Nanobody design against indole-3-acetic acid-amido synthetase GH3.5

The target was indole-3-acetic acid-amido synthetase GH3.5 from Poaceae, possibly a single domain of it.

Target sequence: MLLAYLQSLFCSVAAGLYRYRLGDVVKIARFHNSTPELQFICRRSLVLSINIDKNTEKDLQLAVEEAAKLLEGEKLEIVDFTSYVEKSSDPGRYVIFWELSSEATDDVLSGCANALDLAFLDAGYMGSRKIKTIGPLELRVLRKGTFREILLHFLTLGGAVSQFKTPRFVSPANGKVLQILNRNVAKSYFSTAYGL

Starting nanobody, numbered sequentially along the chain: EVQLVESGGGLVQAGGSLRLSCAASGFTVSDYFMYWYRQAPGKEREWVAAILRYGFIFYADSVKGRFTISRDNSKNTVYLQMNSLKPEDTAVYYCNVVIKVGPGDRERYWGQGTQVTVSS

A model of the two together, with the target as the first chain:
């Protein structure tokens, strides 16, 4: 298990391209016979979860795709998106960040917040929303150019454009990305899909 | 076994009305997102209307105010009431459901479709 993470993080560059996984954080614990020994520190979140709910990146992508059908009628497209779990309130909630191709009406975006909330089909999520142990989903609509700014930030850290993948889950550990997102929120909508 | 059967299509003059039905089996319509799509000859399928869990309803702009989606849970059936029909509404109309089949996995099921033809 730890060796699999090491292989995902370290690659030989001498003969070609290699892949770096952004999800794993390791540190060099010590050297043994001039070979580094790595210690697994943490893994970036691979799921949205507040309590018993568990939504993978694919679940998130499918939920966003389903809700985005409302935008087809407006001839709008999602430029990009990401997510965040807001746990500073009790109950916590899902936050979806969207960048759109152009402006949409309040009615359309409010409907999208409701559709997003209902598009998570995990039984733990649906049950927790019904009994209010997860709060209403929040849709945060971003100003144009926000995900370009995130790409530029990645490039200033020495990343290559071809290796950039928009993170689908952001956490406080991604503090600069989260700062870029939060300062670019133009409008915010809370779901009313489960009532209250 | 998931099945969707559309009915109620036909030929109608512009300004007329039709009511389409989508009888569902193998799942409960109130538990899922139910859609109407349409496909005109030579065009891609386009989304028309949706009814979500708890009765949230959405329409494409081209049909707002003219079409009404509804659901009868006792008959496990979704309806599309189409009023003020225009020749550009001519299409095969499909109902559709998306069902979770596992973690990160969903399947989209289609009916066979029902033809709607609006003459000028």
């Amino acid at each position: 298990m730890l060796l699999a993470y090491l292989q995902s993080l370290f690659c030989s560059v001498a003969a070609g391209l290699y892949r770096y996984r952004l999800g794993d954080v390791v540190k060099i614990a010590r050297f043994h016979n001039s070979t580094p020994e790595l210690q697994f520190i943490c893994r970036r979140s691979l799921v949205l979860s507040i309590n018993i709910d568990k939504n993978t990146e694919k679940d998130l992508q499918l939920a966003v795709e389903e809700a985005a059908k409302l935008l087809e009628g407006e001839k709008l497209e999602i430029v990009d998106f990401t997510s965040y779990v807001e746990k500073s309130s009790d109950p916590g909630r899902y936050v979806i960040f969207w960048e759109l191709s152009s402006e949409a009406t309040d009615d359309v975006l409010s409907g999208c917040a409701n559709a997003l909330d209902l598009a998570f089909l995990d039984a733990g999520y649906m049950g927790s929303r019904k009994i209010k142990t997860i709060g209403p989903l929040e849709l945060r609509v971003l100003r144009k150019g926000t995900f370009r700014e995130i790409l530029l930030h990645f490039l200033t850290l020495g990343g290559a454009v071809s290796q950039f993948k928009t993170p689908r889950f952001v956490s406080p550990a991604n503090g600069k990305v989260l700062q870029i997102l939060n300062r670019n929120v133009a409008k915010s909508y809370f779901s009313t899909a489960y009532g209250l | 076994e998931v099945q969707l059967v559309e009915s109620g299509g036909g030929l109608v003059q512009a300004g007329g009305s039709l009511r389409l039905s989508c009888a569902a089996s193998g799942f409960t319509v109130s538990d899922y997102f139910m859609y109407w799509y349409r496909q005109a000859p030579g065009k891609e399928r386009e989304w028309v209307a949706a009814i979500l869990r708890y009765g949230f309803i959405f329409y494409a702009d081209s049909v707002k105010g003219r079409f009404t989606i509804s659901r009868d849970n006792s008959k496990n059936t979704v309806y599309l009431q189409m009023n003020s029909l225009k020749p550009e509404d001519t299409a095969v109309y499909y109902c559709n459901v998306v069902i979770k089949v596992g973690p990160g996995d969903r399947e989209r099921y289609w009916g066979q479709g029902t033809q709607v033809t609006v003459s000028s």

All structures and binding effects described here were computed predictions rather than measurements.

Mutant 1. Benchmarked against the starting design, the first baseline, the glycine 104 to phenylalanine mutant ranked far lower for predicted binding. Gly104, in the binder's CDR3, had made a backbone hydrogen bond to the target's Asp59. The mutant could not be placed reliably on the target, so its contacts were unknown. Glycine permits backbone shapes that other residues resist, and a bulky ring may have distorted the loop or crowded this polar spot.

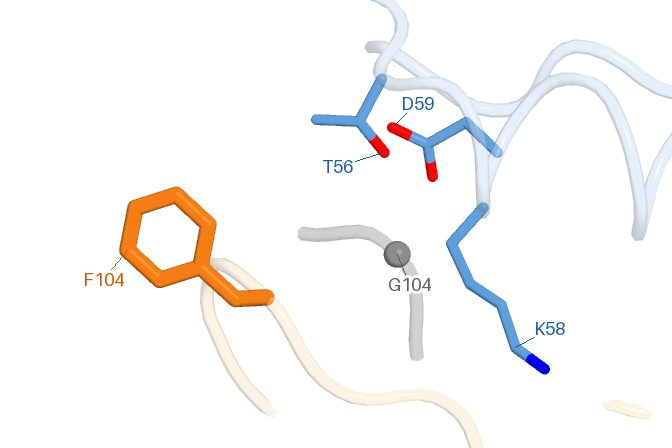
Glycine 104 to phenylalanine, laid onto the earlier design's pose near target Thr56, Lys58 and Asp59, with the old residue in gray, the new one in orange and the target's residues in blue. Dashes in these pictures mark polar contacts in a single prediction; the text follows the consensus of the predictions, so the two can differ.

Mutant 2. Changing arginine 106 to phenylalanine in CDR3 lowered the predicted affinity. Arg106 had lain against the target's Leu62 and Leu121 and hydrogen-bonded to the backbone of Ala119. Phe106 kept Leu62 and reached Asp59, but gave up the other contacts, and the binder's Gly104 lost its bond to Asp59. New contacts elsewhere, including a hydrogen bond from binder Tyr37 to target Lys69, did not compensate. A ring with no polar group was probably a poor neighbor for the aspartate.

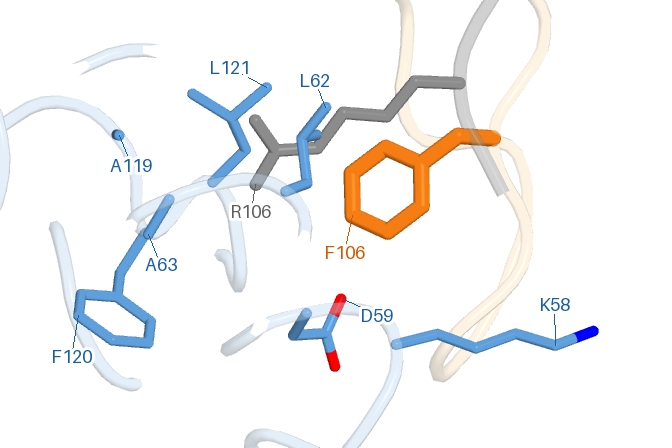
Arginine 106 to phenylalanine, with target Asp59, Leu62, Ala119 and Leu121.

Mutant 3. Following mutation of arginine 53 to tyrosine, predicted binding was sharply reduced. Arg53, in CDR2, had rested against the target's Leu118 while hydrogen-bonding to that residue's backbone and to Tyr194. The mutant gave no dependable model of the complex. Arginine carries several hydrogen-bond donors on a long, flexible chain, an arrangement that a rigid tyrosine probably could not reproduce.

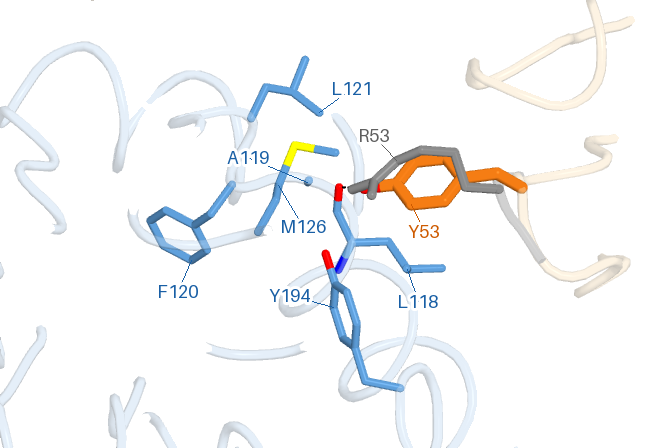
Arginine 53 to tyrosine, with target Leu118, Leu121, Met126 and Tyr194.

Mutant 4. Versus the baseline, the leucine 52 to glutamine mutant was predicted to be a much weaker binder. Leu52 of CDR2 had sat against Ala115 and Leu118, a nonpolar patch on a target helix. The mutant's position on the target was left uncertain. Burying an amide there would probably have cost its bonds to water without supplying new partners.

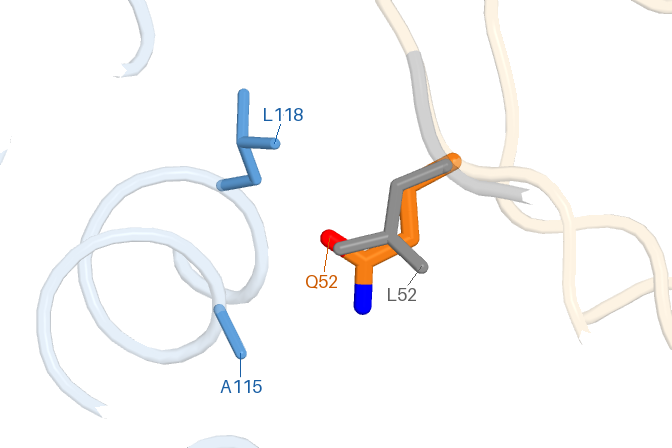
Leucine 52 to glutamine, with target Ala115 and Leu118.

Mutant 5. Set against the baseline, the phenylalanine 58 to tyrosine mutant ranked higher for predicted binding. This CDR2 ring kept its contacts with the target's Leu70 and Gly111, and the new hydroxyl hydrogen-bonded to Asn114. Elsewhere, binder Phe33 reached target Ala115, and binder Lys100 bonded to the backbone of target Leu121. The salt bridges from binder Lys64 to target Glu74 and from binder Arg108 to target Glu66 were lost. Adding a polar partner while preserving the ring's fit plausibly explained the gain, and Tyr58 was carried forward.

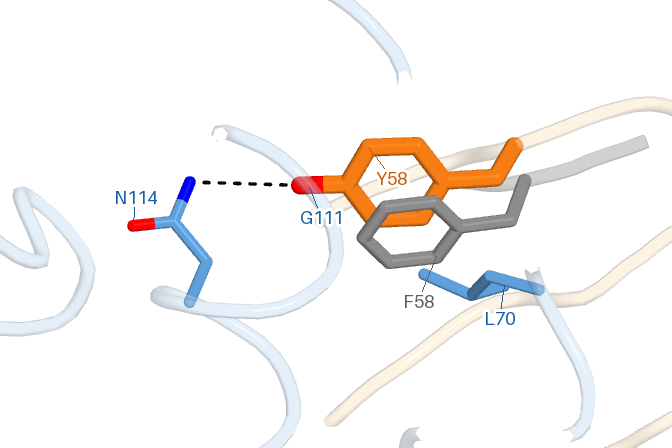
Phenylalanine 58 to tyrosine, with target Leu70, Gly111 and Asn114.

Mutant 6. When arginine 106 was changed to leucine on the new baseline, predicted affinity fell steeply. No trustworthy complex emerged to show what replaced the arginine's contacts with the target's Leu62, Leu121 and Ala119 backbone. Leucine might have suited the neighboring leucines, but it was shorter and, like phenylalanine, had no side-chain hydrogen-bond donor. Hydrophobicity alone did not appear to satisfy this position.

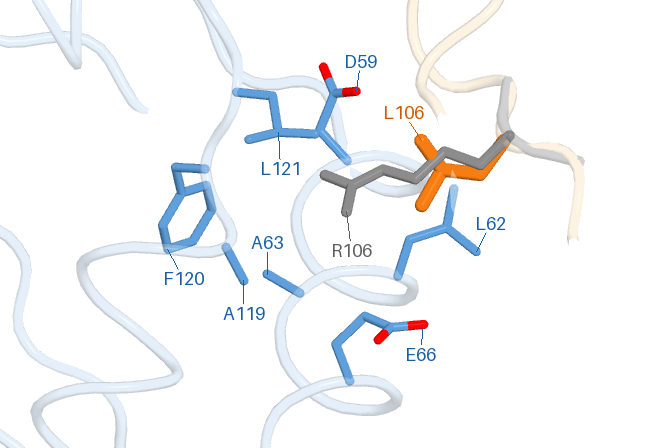
Arginine 106 to leucine, with target Asp59, Leu62, Ala119 and Leu121.

Mutant 7. After mutation of arginine 106 to tyrosine, predicted binding was enhanced. Tyr106 gave up the arginine's contacts with the target's Ala119 and Leu121, lay against Asp59 and Leu62, and hydrogen-bonded to Asp59. Binder Val98 gained contact with target Leu62, and binder Arg108 recovered its salt bridge to Glu66, while binder Lys100 lost its bond to the Leu121 backbone. Phenylalanine had touched the same residues without the hydrogen bond, so the hydroxyl was the likely difference, although the two rings were tested on different baselines. Tyr106 joined Tyr58 in the baseline.

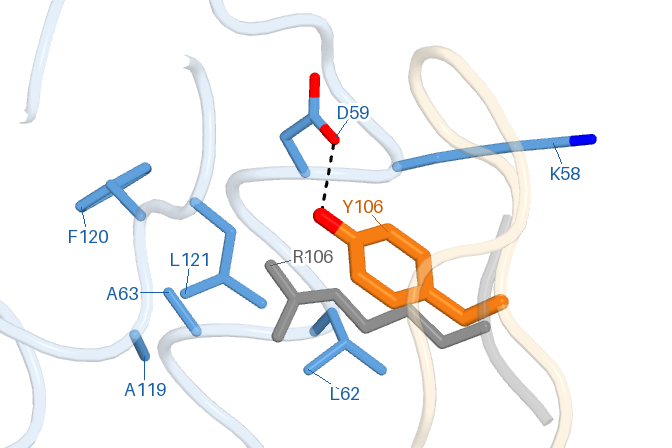
Arginine 106 to tyrosine, with target Asp59, Leu62, Ala119 and Leu121.

Mutant 8. Compared with that baseline, the lysine 100 to alanine mutant was expected to bind far more weakly. Lys100, in CDR3, had by then formed a salt bridge with the target's Asp59 while lying against Leu121. The mutant had no well-defined placement on the target. Alanine removed both the charge and most of the hydrocarbon chain, so either loss could have been responsible.

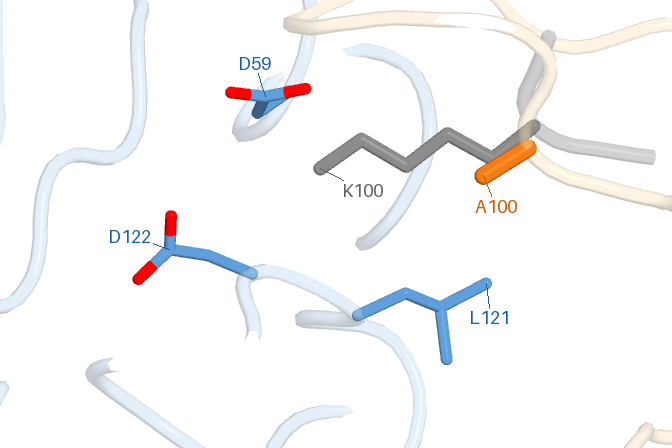
Lysine 100 to alanine, with target Asp59, Leu121 and Asp122.

Mutant 9. Benchmarked against the baseline, the tyrosine 35 to arginine mutant ranked far lower for predicted binding. Tyr35 of CDR1 had hydrogen-bonded to the target's Glu66 and pressed against Glu66 and Lys69. Arg35 touched both and formed a salt bridge with Glu66, and binder Tyr37 gained a hydrogen bond to Lys69. However, binder Trp47 lost contact with target Glu72, and binder Arg53 with target Leu121. These changes did not readily explain so large a drop. Adding positive charge beside Lys69, or losing the ring's shape, may have outweighed the salt bridge.

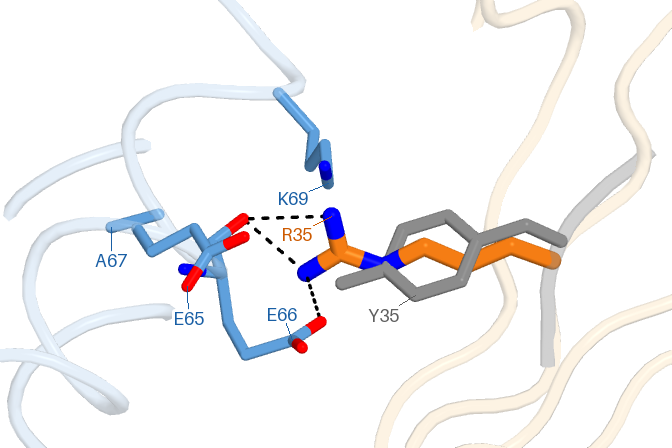
Tyrosine 35 to arginine, with target Glu65, Glu66 and Lys69.

Mutant 10. Changing arginine 53 to tyrosine, this time alongside Tyr58 and Tyr106, again cut the predicted affinity severely. In this baseline Arg53 contacted the target's Leu121 and Met126 as well as Leu118, and still hydrogen-bonded to the Leu118 backbone and Tyr194. As before, the mutant yielded no reliable complex. The same result on both backgrounds suggested that the mismatch lay at position 53 itself.

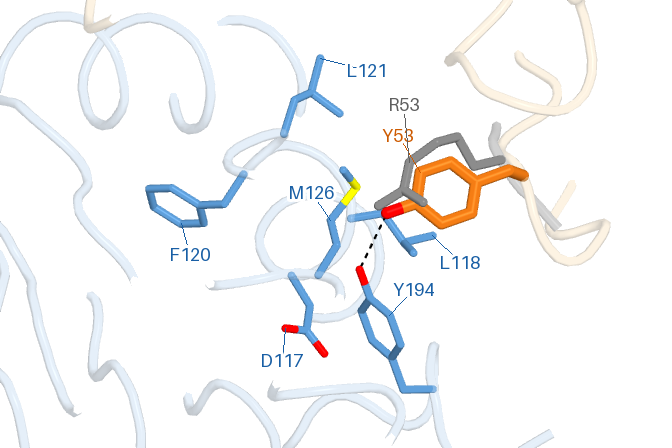
Arginine 53 to tyrosine on the later baseline, with target Leu118, Leu121, Met126 and Tyr194.

Mutant 11. Following mutation of phenylalanine 33 to methionine, predicted binding was reduced. Phe33, in CDR1, had spanned two target helices, touching Glu66 on one and Ala115, Leu118 and Ala119 on the other. Met33 retained all of these except Leu118. The narrower, more flexible side chain probably filled the space less completely than the ring.

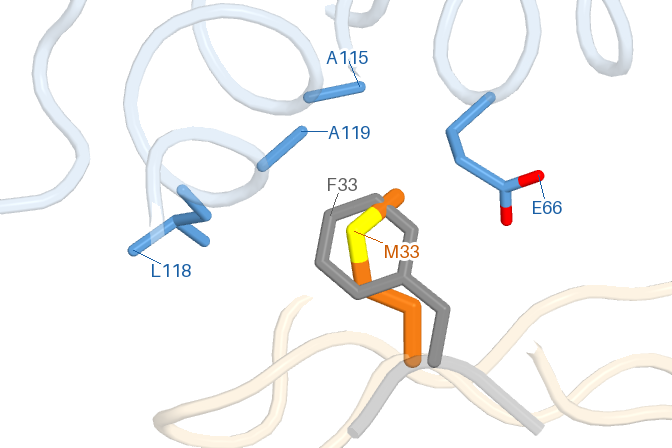
Phenylalanine 33 to methionine, with target Glu66, Ala115, Leu118 and Ala119.

Mutant 12. Relative to the baseline, the phenylalanine 33 to tyrosine mutant was predicted to be a much weaker binder. It could not be positioned with any certainty, so the fate of the ring's contacts with the target's Glu66, Ala115, Leu118 and Ala119 was unknown. The added hydroxyl may have lacked room or a bonding partner in this largely nonpolar space. Together with the methionine result, this suggested a site closely fitted to phenylalanine.

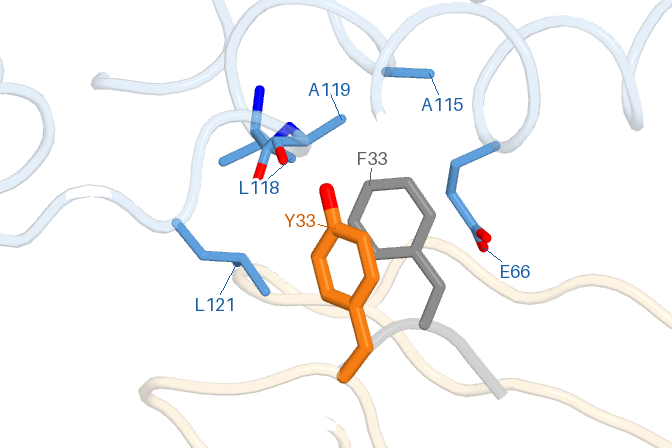
Phenylalanine 33 to tyrosine, with target Glu66, Ala115, Leu118 and Ala119.

Mutant 13. Measured only in prediction against the baseline, the arginine 53 to lysine mutant ranked far lower for binding. Lys53 still touched the target's Leu118 and bonded to its backbone, but lost the hydrogen bond to Tyr194 and the contacts with Leu121 and Met126. Binder Gly104 also lost its bond to target Asp59. Positive charge was evidently not enough. Since tyrosine had also fared badly, the site seemed to depend on arginine's reach and its broad guanidinium group.

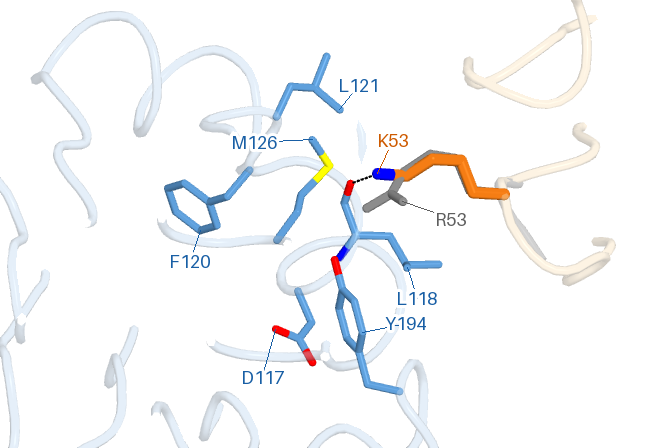
Arginine 53 to lysine, with target Leu118, Leu121, Met126 and Tyr194.

Mutant 14. With tyrosine 54 changed to lysine in CDR2, predicted affinity rose. Tyr54 had lain against the target's Leu118 and Tyr194, and Lys54 kept both while adding Ala193. No new salt bridge or hydrogen bond appeared, so the contacts explained the gain only in part. The flexible chain may have followed this target loop more closely while leaving its charged tip in water. Lys54 was carried forward.

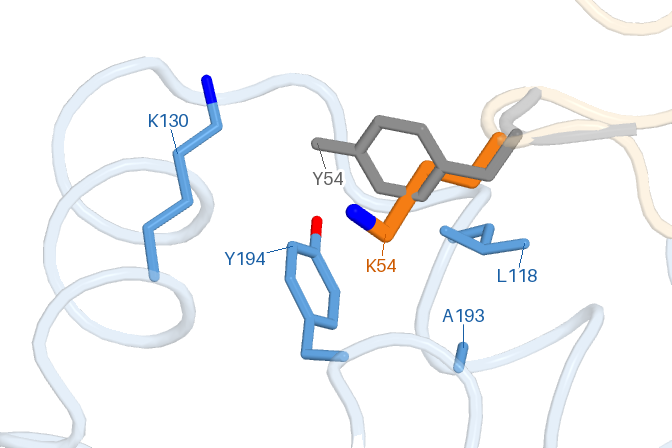
Tyrosine 54 to lysine, with target Leu118, Lys130, Ala193 and Tyr194.

Mutant 15. After mutation of glycine 104 to arginine, predicted binding was reduced. The backbone hydrogen bond to the target's Asp59 disappeared, and Arg104 only grazed the target's Lys58, a residue of like charge. A new hydrogen bond from binder Asn96 to target Lys69 and a contact between binder Tyr106 and target Lys58 did not make up the loss. As with phenylalanine, a large side chain may have disturbed a loop shape that glycine allowed.

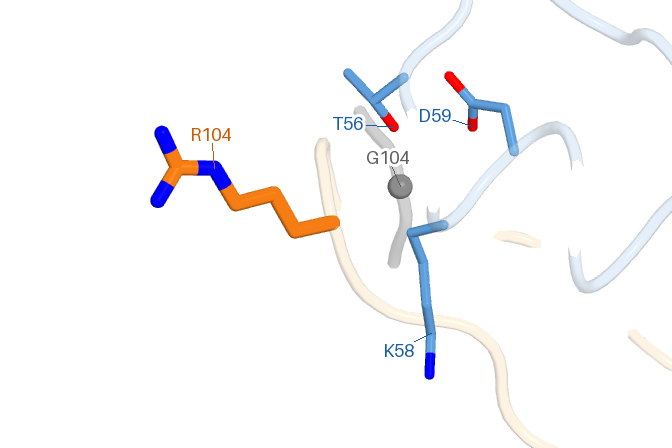
Glycine 104 to arginine, with target Thr56, Lys58 and Asp59.

The best design overall was mutant 14, which combined phenylalanine 58 to tyrosine, arginine 106 to tyrosine and tyrosine 54 to lysine. It ranked far above the start for predicted binding, and its interface was modelled with confidence. Tyr58 still lay against the target's Leu70 and Gly111, but its hydrogen bond to Asn114 was absent from this model, which left that explanation for its benefit tentative.

Final sequence: EVQLVESGGGLVQAGGSLRLSCAASGFTVSDYFMYWYRQAPGKEREWVAAILRKGFIYYADSVKGRFTISRDNSKNTVYLQMNSLKPEDTAVYYCNVVIKVGPGDYERYWGQGTQVTVSS

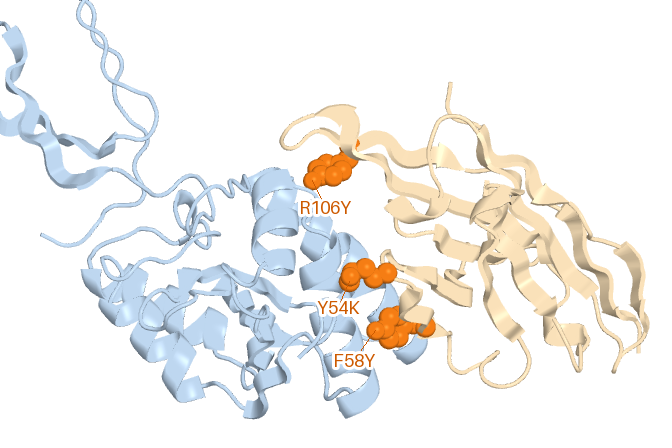
The whole final complex, with the target in pale blue, the binder in pale orange and the side chains that differ from the start as orange spheres.

Around the target's Ala115, Leu118 and Ala119, the predictions favored close nonpolar contact from binder Phe33 and Leu52. They favored arginine at binder position 53, bridging the target's Leu118 backbone and Tyr194, with lysine preferred over tyrosine at position 54. Near target Asp59, the preferred binder residues were Lys100 for a salt bridge, Gly104 for a backbone hydrogen bond and Tyr106 for a hydrogen bond combined with contact to Leu62. Farther along that target helix, tyrosine suited binder position 35 against Glu66 and Lys69, and position 58 against Leu70.

The predictions argued against adding polar groups at binder positions 33 and 52, narrowing the side chain at 33, or replacing Arg53, even with lysine. They also disfavored shortening Lys100 to alanine, placing large residues at 104 or purely nonpolar ones at 106, and trading the ring at 35 for a positive charge, even one that formed a salt bridge.